# A minibinder for a replication protein from Actinomycetota

Target sequence: MFDELLAQEGVEEVLTLRSTFGFMAYHGGGLEEMTEVIAQAAAEKSGASYYGVHQPAGMEWHIPSHKVVREHSDALGAFLDHVDIVITVHGYGRMGLWATLLLGGTNRELAAHVGGHLRSHLPAYEIRTELEEIPKELRGQHPLNPVNLPPRGGVQLELPPRIRGTSPLFWDWEGPELNPHSQALVDALALSALTFEG

Starting binder sequence: SEAAVRLQRAIFRQTDKLYDHWLERGDEEGIARIAMIGKIAFRLPHLALPALRALRRMRRAVMGPDEDDDEDEDEEEQ

Structure prediction before any mutation:
Amino acid sequence: MFDELLAQEGVEEVLTLRSTFGFMAYHGGGLEEMTEVIAQAAAEKSGASYYGVHQPAGMEWHIPSHKVVREHSDALGAFLDHVDIVITVHGYGRMGLWATLLLGGTNRELAAHVGGHLRSHLPAYEIRTELEEIPKELRGQHPLNPVNLPPRGGVQLELPPRIRGTSPLFWDWEGPELNPHSQALVDALALSALTFEG
Amino acid sequence: SEAAVRLQRAIFRQTDKLYDHWLERGDEEGIARIAMIGKIAFRLPHLALPALRALRRMRRAVMGPDEDDDEDEDEEEQ
């Protein structure tokens, strides 16, 4: 499954080792659009490590997080061996939640920390840091989920289309740079990685 | 500013309600209309309040009045 995805033409696996804080986007590219761009930018800006799997435009091959396994990827294994803590960046779309960011994963201290920076940088968005307010399937609680494999676990960040600029709900951005909402998101994530001491 | 944030939140609320309404019905024309109004409000901040009023008028016509109408109106007066 995951090994079959990695063998597909146009699928790119990306690894950049830096600090022991990591960002991941293994549903990047065509599947959960812009997640890889946001995660890479946050990692670069904060000096964090990055791991991603980027599908070409038009491909939407969903591998469940608990099936994204190091046995199929030396690069993933190297990343997981290197980082102590991660933020995984995902996209989702759900009625009534078009401007709501969800912070799952097992590291609740990091979730509260990231949530504080997100609320400060993105005051018009709703930021959910309490697991009971997050749809069960988006809570990132599976023990084999990559977000939970580093020694200190991490946060599973779920991004609605509005902040990714990938729907009619966010409009007409034509620049080569990130739109202002995506840029504020990157800034908040980078600041979170730089300032988290827990 | 706080006033700008309140306007943006109000625009989000109106567009989300209308988007959900028309998405459930497969009404692409309705979705295109709110996308155009949202684009104008985003590109031209001085039109944010007129855009919000247009969205509220549209939502009331499509879905009827609700409690958000009174709260949004009070916020705009400040």

All structures here are computed, and all binding effects are predicted from them rather than measured.

## Helix 1 and the target loop around P123

The first mutant carries R9I. Assuming the binder acquires this mutation, the complex is predicted to be far less stable. In the starting design, which serves as the parent, R9 on helix 1 hydrogen-bonds to the backbone of target P123 and rests against target A124. Isoleucine's side chain cannot donate that bond, which may be why the mutant has no reliable modelled placement.

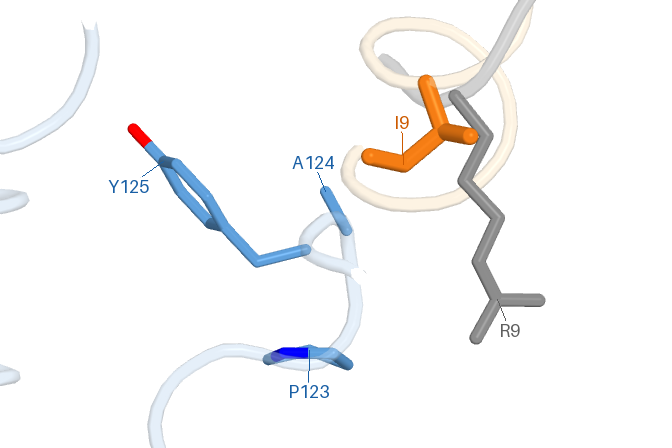
R9I overlaid on the parent's pose near target P123, A124 and Y125, with the old side chain gray, the new one orange and target residues blue. Dashes in these pictures mark polar contacts in a single prediction; the text counts only contacts that most of the models share.

The combination V5M, Q8W, A35P and K39N is expected, relative to the parent, to be very detrimental to binding. Binder V5 and Q8 lie against target P123 and A124, while A35 and K39 on helix 2 meet target P168 and W171. The mutant's own contacts are uncertain. Proline may distort helix 2, but its effect cannot be separated from the others.

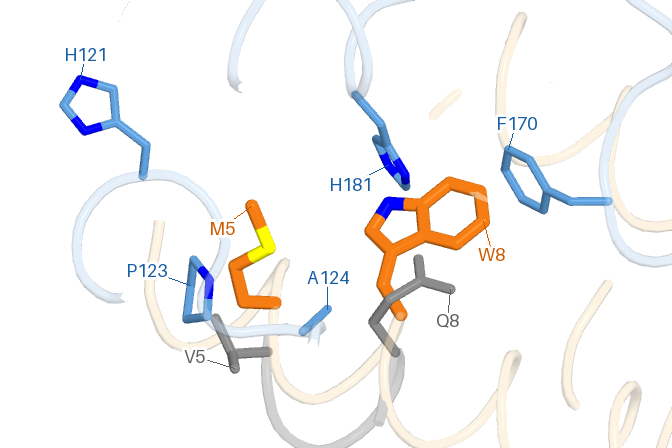
Q8W and V5M with target H121, P123, A124, F170 and H181.

For R9K with G38K, the predicted verdict is strongly unfavorable. Lysine keeps the charge of binder R9, but is shorter and may not reproduce its bond to the target P123 backbone. Binder G38 only grazes target W171, and a long side chain there could crowd the interface. Without a dependable structure, both explanations remain conjecture.

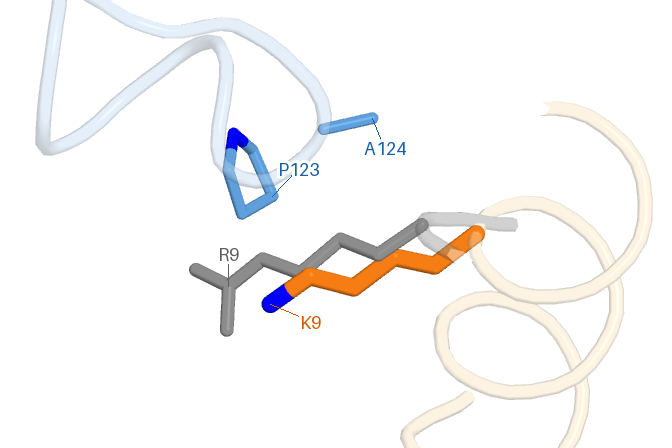
R9K beside target P123 and A124.

## The surface around target W98, R162 and P168

With Q8K, Y19F, E24S and R43K, the modelled complex becomes much less stable. In the parent, Y19 lies against target W98, P168 and L169, Q8 and E24 touch target A124 and M95, and R43 hydrogen-bonds to the backbone of target D172. Although Y19F and R43K are conservative, the mutant cannot be positioned with confidence, and the cause is unresolved.

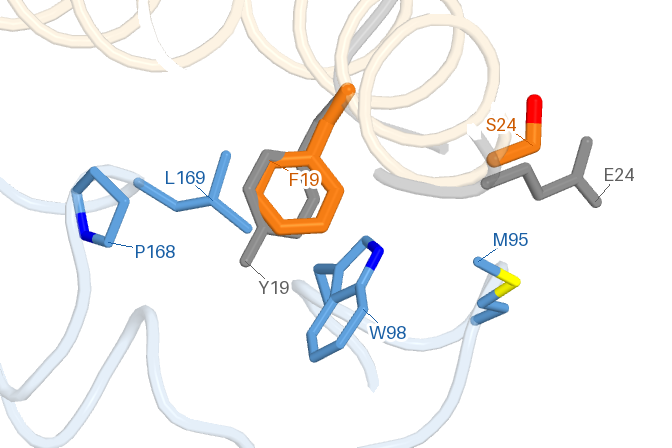
Y19F and E24S overlaid on the parent's pose near target M95, W98, P168 and L169.

E24L with A35V is predicted to harm binding severely. The parent's E24 touches target M95, and its A35 touches target P168. Larger or more hydrophobic groups might seem to suit these nonpolar partners, yet no convincing complex emerges. One possibility is that branched valine fits poorly where alanine sits.

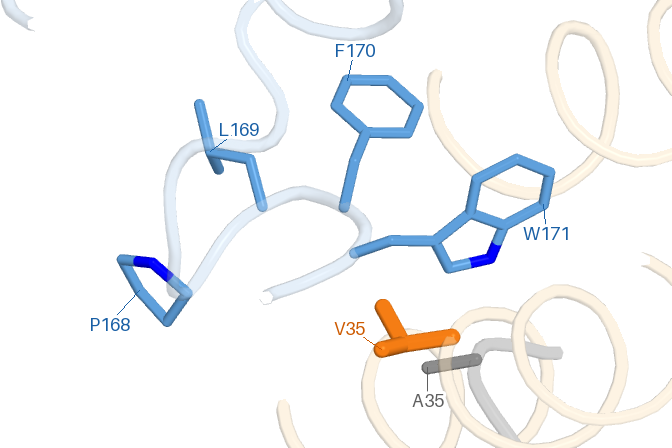
A35V beside target P168, L169, F170 and W171.

Looking at R9T, F12Y, L23Y and R43Q, the computed verdict is very unfavorable. Binder F12 nestles among target A99, A124, Y125 and R162, where an added hydroxyl may be hard to accommodate. The mutant also replaces L23, which leans on target M95 and W98, and both arginines that bond to the target backbone. Its placement is too uncertain to show which change matters.

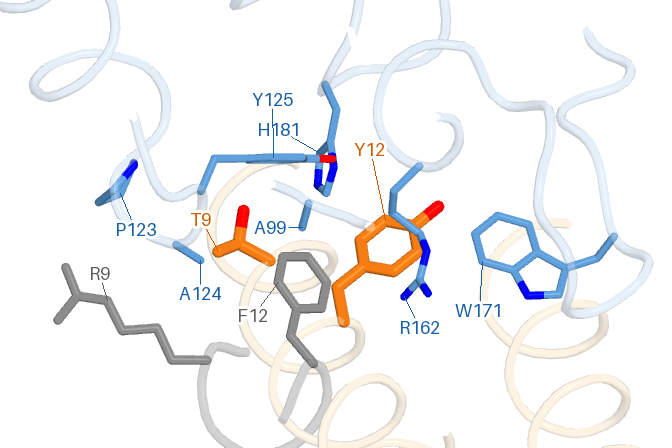
F12Y and R9T with target residues including A99, P123, A124, Y125 and R162.

If the binder takes on D16P and E24Q, the complex is expected to be far less stable. Binder D16 forms a salt bridge with target R162 and contacts target W98, while E24 adjoins target M95. Proline removes the bridging charge and tends to break helices, making D16P the likelier cause, though no trustworthy structure confirms this. The starting design remains the parent.

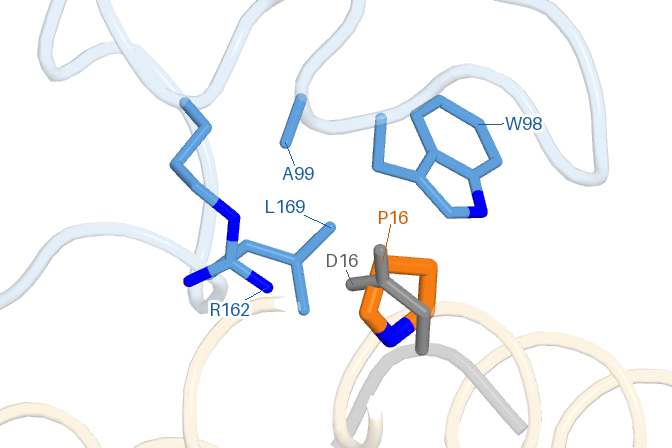
D16P overlaid on the parent's pose near target W98, A99, R162 and L169.

T15Q, Y19T, I31L and A35S together are predicted to benefit binding relative to the parent. Where binder A35 simply touches target P168, the hydroxyl-bearing S35 hydrogen-bonds to the backbone of target F170. The smaller T19 retains tyrosine's contacts with target W98, P168 and L169, and L31, like isoleucine, meets target P168.

There are costs: Q15 only brushes target R162, to which T15 hydrogen-bonds, and binder D20 loses its bond to the backbone of target G96. The serine bond may help outweigh these losses, but it is not tested alone. All four mutations pass into the new parent.

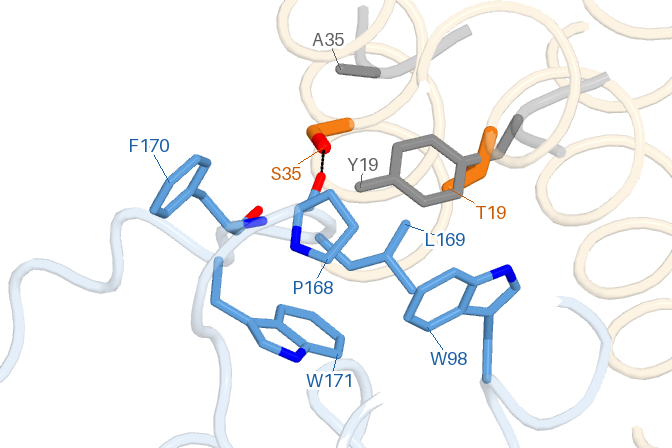
Y19T and A35S with target W98, P168, L169, F170 and W171.

## Both helices near target F170 and H181

For F42L, the predicted binding verdict is favorable. In the current parent, F42 on helix 2 contacts target W171, P180 and H181, whereas leucine settles against target F170 and H181. Target W171 also exchanges its contact with binder K39 for one with binder A32. The gain belongs to this single mutation, perhaps because a smaller hydrophobic side chain fits better among the target's rings. F42L is carried forward.

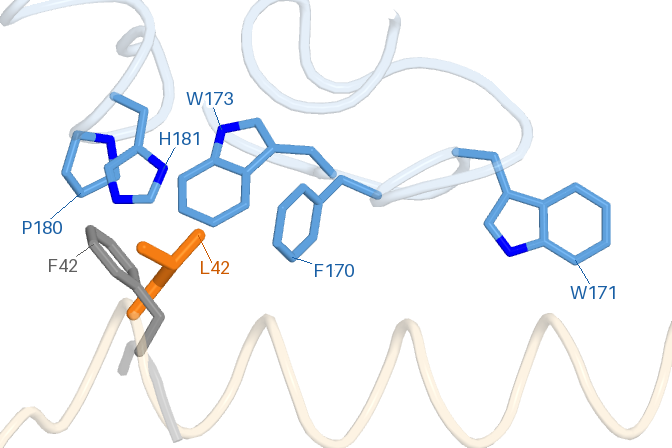
F42L with target F170, W171, W173, P180 and H181.

Assuming the binder acquires R9I, F12Q, D16N and L31G, the computed complex is much less stable. These mutations remove the arginine that bonds to target P123, the ring beside target Y125, the charge paired with target R162 and the side chain touching target P168. No credible binding arrangement remains. R9I is already damaging alone in the starting design, so little can be inferred about the other three.

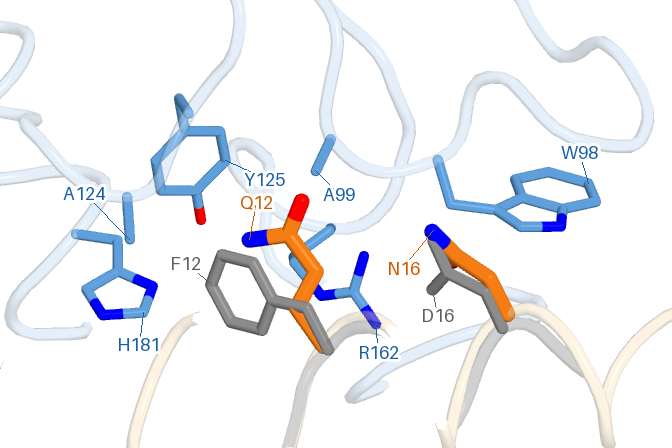
F12Q and D16N overlaid on the parent's pose near target W98, A99, A124, Y125, R162 and H181.

The set V5I, Q8F, E24Q and L42M is expected to be highly detrimental to binding. Binder I5 and Q24 preserve the contacts with target P123 and M95. F8 rests on target H181 but gives up glutamine's hydrogen bond to it and its contact with target A124. M42 keeps target H181 while leaving F170 for W171, W173 and N179.

Elsewhere, target F170 gains binder T19, I34 and S35 as neighbors and loses K39, while binder T19 leaves target P168 and binder A32 leaves target W171. The lost hydrogen bond and this rearrangement may contribute, but the contacts do not clearly explain so large a drop.

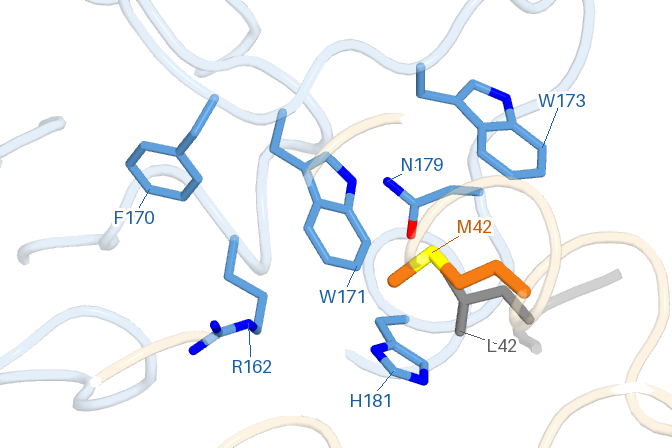
L42M with target R162, F170, W171, W173, N179 and H181.

## The binder's tail and the edge near target N179

Looking at E77Q, the predicted verdict is essentially neutral. Position 77 lies in the binder's acidic tail, where neither glutamate nor glutamine makes lasting contact with the target, so removing the charge plausibly matters little. The parent keeps E77.

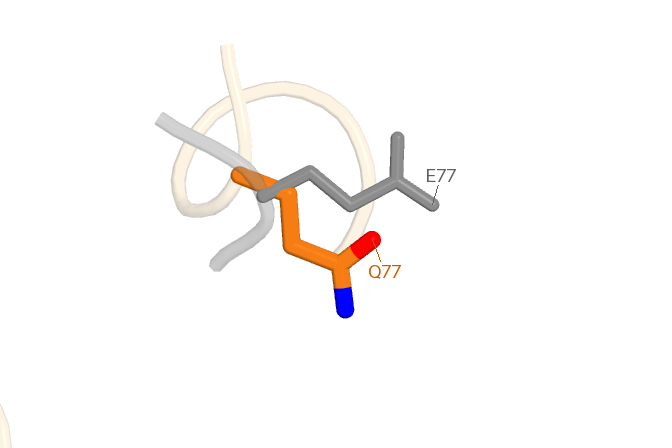
E77Q, with no target residue near enough to be drawn.

With W22F and R43F, the complex is predicted to be more stable. In the current parent, R43 touches target W173 and hydrogen-bonds to the backbone of target E174. Phenylalanine instead lies against target N179 and P180, and proline is often a good partner for an aromatic ring. Neither residue at binder position 22 steadily engages the target.

Binder Q15 also gains contact with target L169, including a backbone hydrogen bond, and binder V5 reaches target A124. Binder T19 and K39 part from target W98 and W173, respectively. R43F looks the more direct contributor, although W22F could act through the binder's fold. Both join the parent.

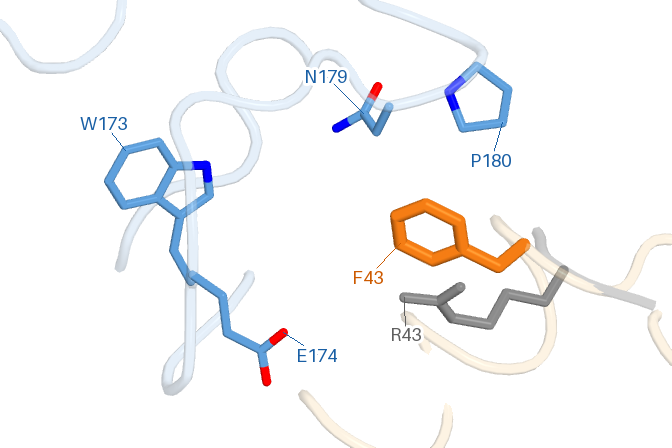
R43F with target W173, E174, N179 and P180.

## Along the target loop from P168 to D172

Q15N, D20P, L23K and E28S are expected, relative to this parent, to weaken binding greatly. The shorter asparagine may not reach the target L169 backbone as Q15 does. Proline removes the D20 side chain that hydrogen-bonds to target W98 and may bend helix 1. L23K brings charge to target M95, W98 and P168, and E28S shortens a side chain that meets target W171. The mutant's position is unresolved, so any of these could matter.

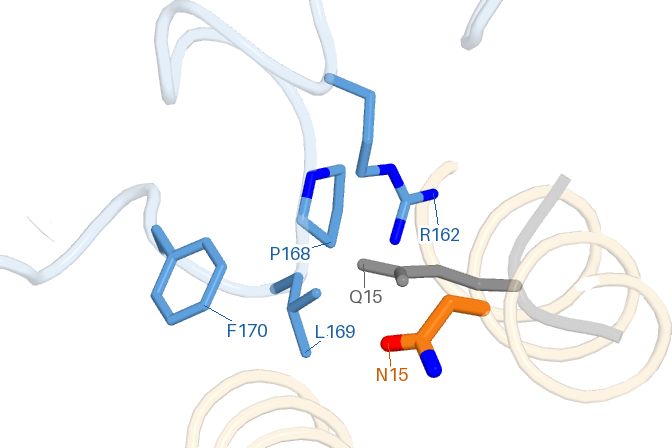
Q15N with target R162, P168, L169 and F170.

For T19K, L23A, A32G and K39R, the computed verdict is strongly unfavorable. Binder T19 and L23 together cover target M95, W98, P168 and L169, a nonpolar surface that lysine probably suits poorly and alanine cannot cover as fully. On helix 2, A32 only skims target W171, and K39 contacts target F170 and D172. Glycine might loosen that helix, but there is no reliable structure to check.

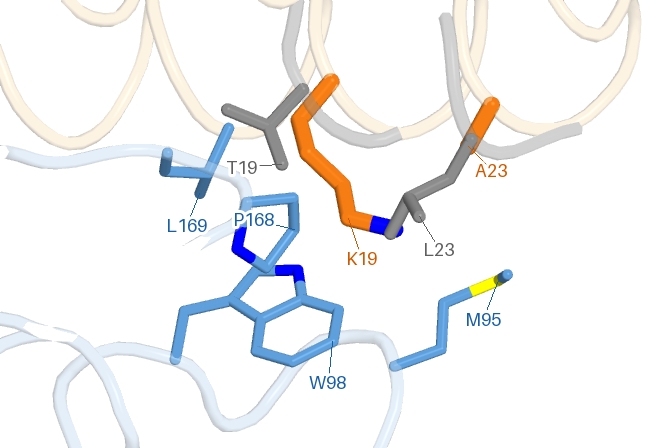
T19K and L23A with target M95, W98, P168 and L169.

If the binder acquires F12W, S35G, L42Y and F43R, the modelled complex is less stable. W12 keeps the same target neighbors as F12. G35 loses serine's hydrogen bond to the backbone of target W171 and scarcely reaches target F170. Y42 meets target W171 and P180, whereas L42 spans F170, N179, P180 and H181. R43 has no persistent partner in place of target N179 and P180.

Binder Q15 and L31 also lose hold of target L169 and W171. The losses point mainly to helix 2, without proving W12 harmless, and the parent is retained.

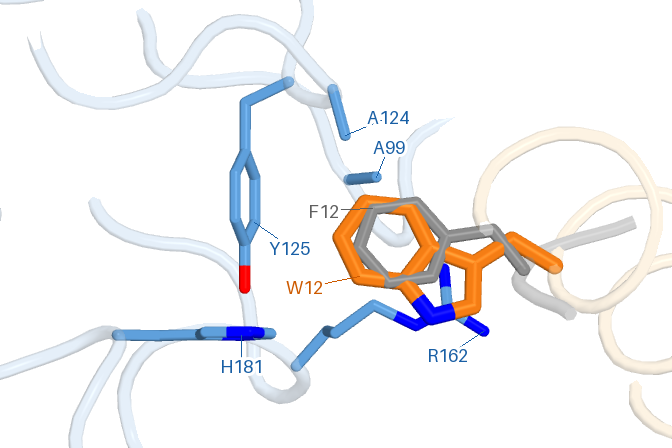
F12W among target A99, A124, Y125, R162 and H181.

## The whole interface

The best design carries T15Q, Y19T, W22F, I31L, A35S, F42L and R43F. It is predicted to bind far better than the starting design, and its interface is modelled with confidence.

Final binder sequence: SEAAVRLQRAIFRQQDKLTDHFLERGDEEGLARISMIGKIALFLPHLALPALRALRRMRRAVMGPDEDDDEDEDEEEQ

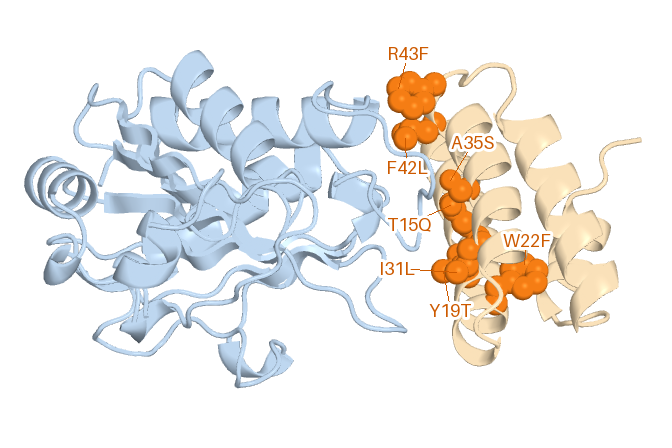
The final complex, with the target pale blue, the binder pale orange and side chains that differ from the start as orange spheres.

On binder helix 1, the predictions favor arginine at 9 for the target P123 backbone, phenylalanine at 12 among target A99, A124 and Y125, and aspartates at 16 and 20 for target R162 and W98. Glutamine at 15 bonds to the target L169 backbone, while threonine at 19 and leucine at 23 cover the adjoining nonpolar surface.

On helix 2, they favor a small hydrogen-bonding serine at 35 beside target F170 and W171, leucine at 42 against target F170 and H181, and phenylalanine at 43 against target N179 and P180. Only the preferences at 9 and 42 rest on single mutations, and the rest are inferred from combinations and contacts.

The predictions argue against replacing binder R9, introducing proline or glycine along the contacting helices, and placing lysine at 19 or 23 against the target's nonpolar surface.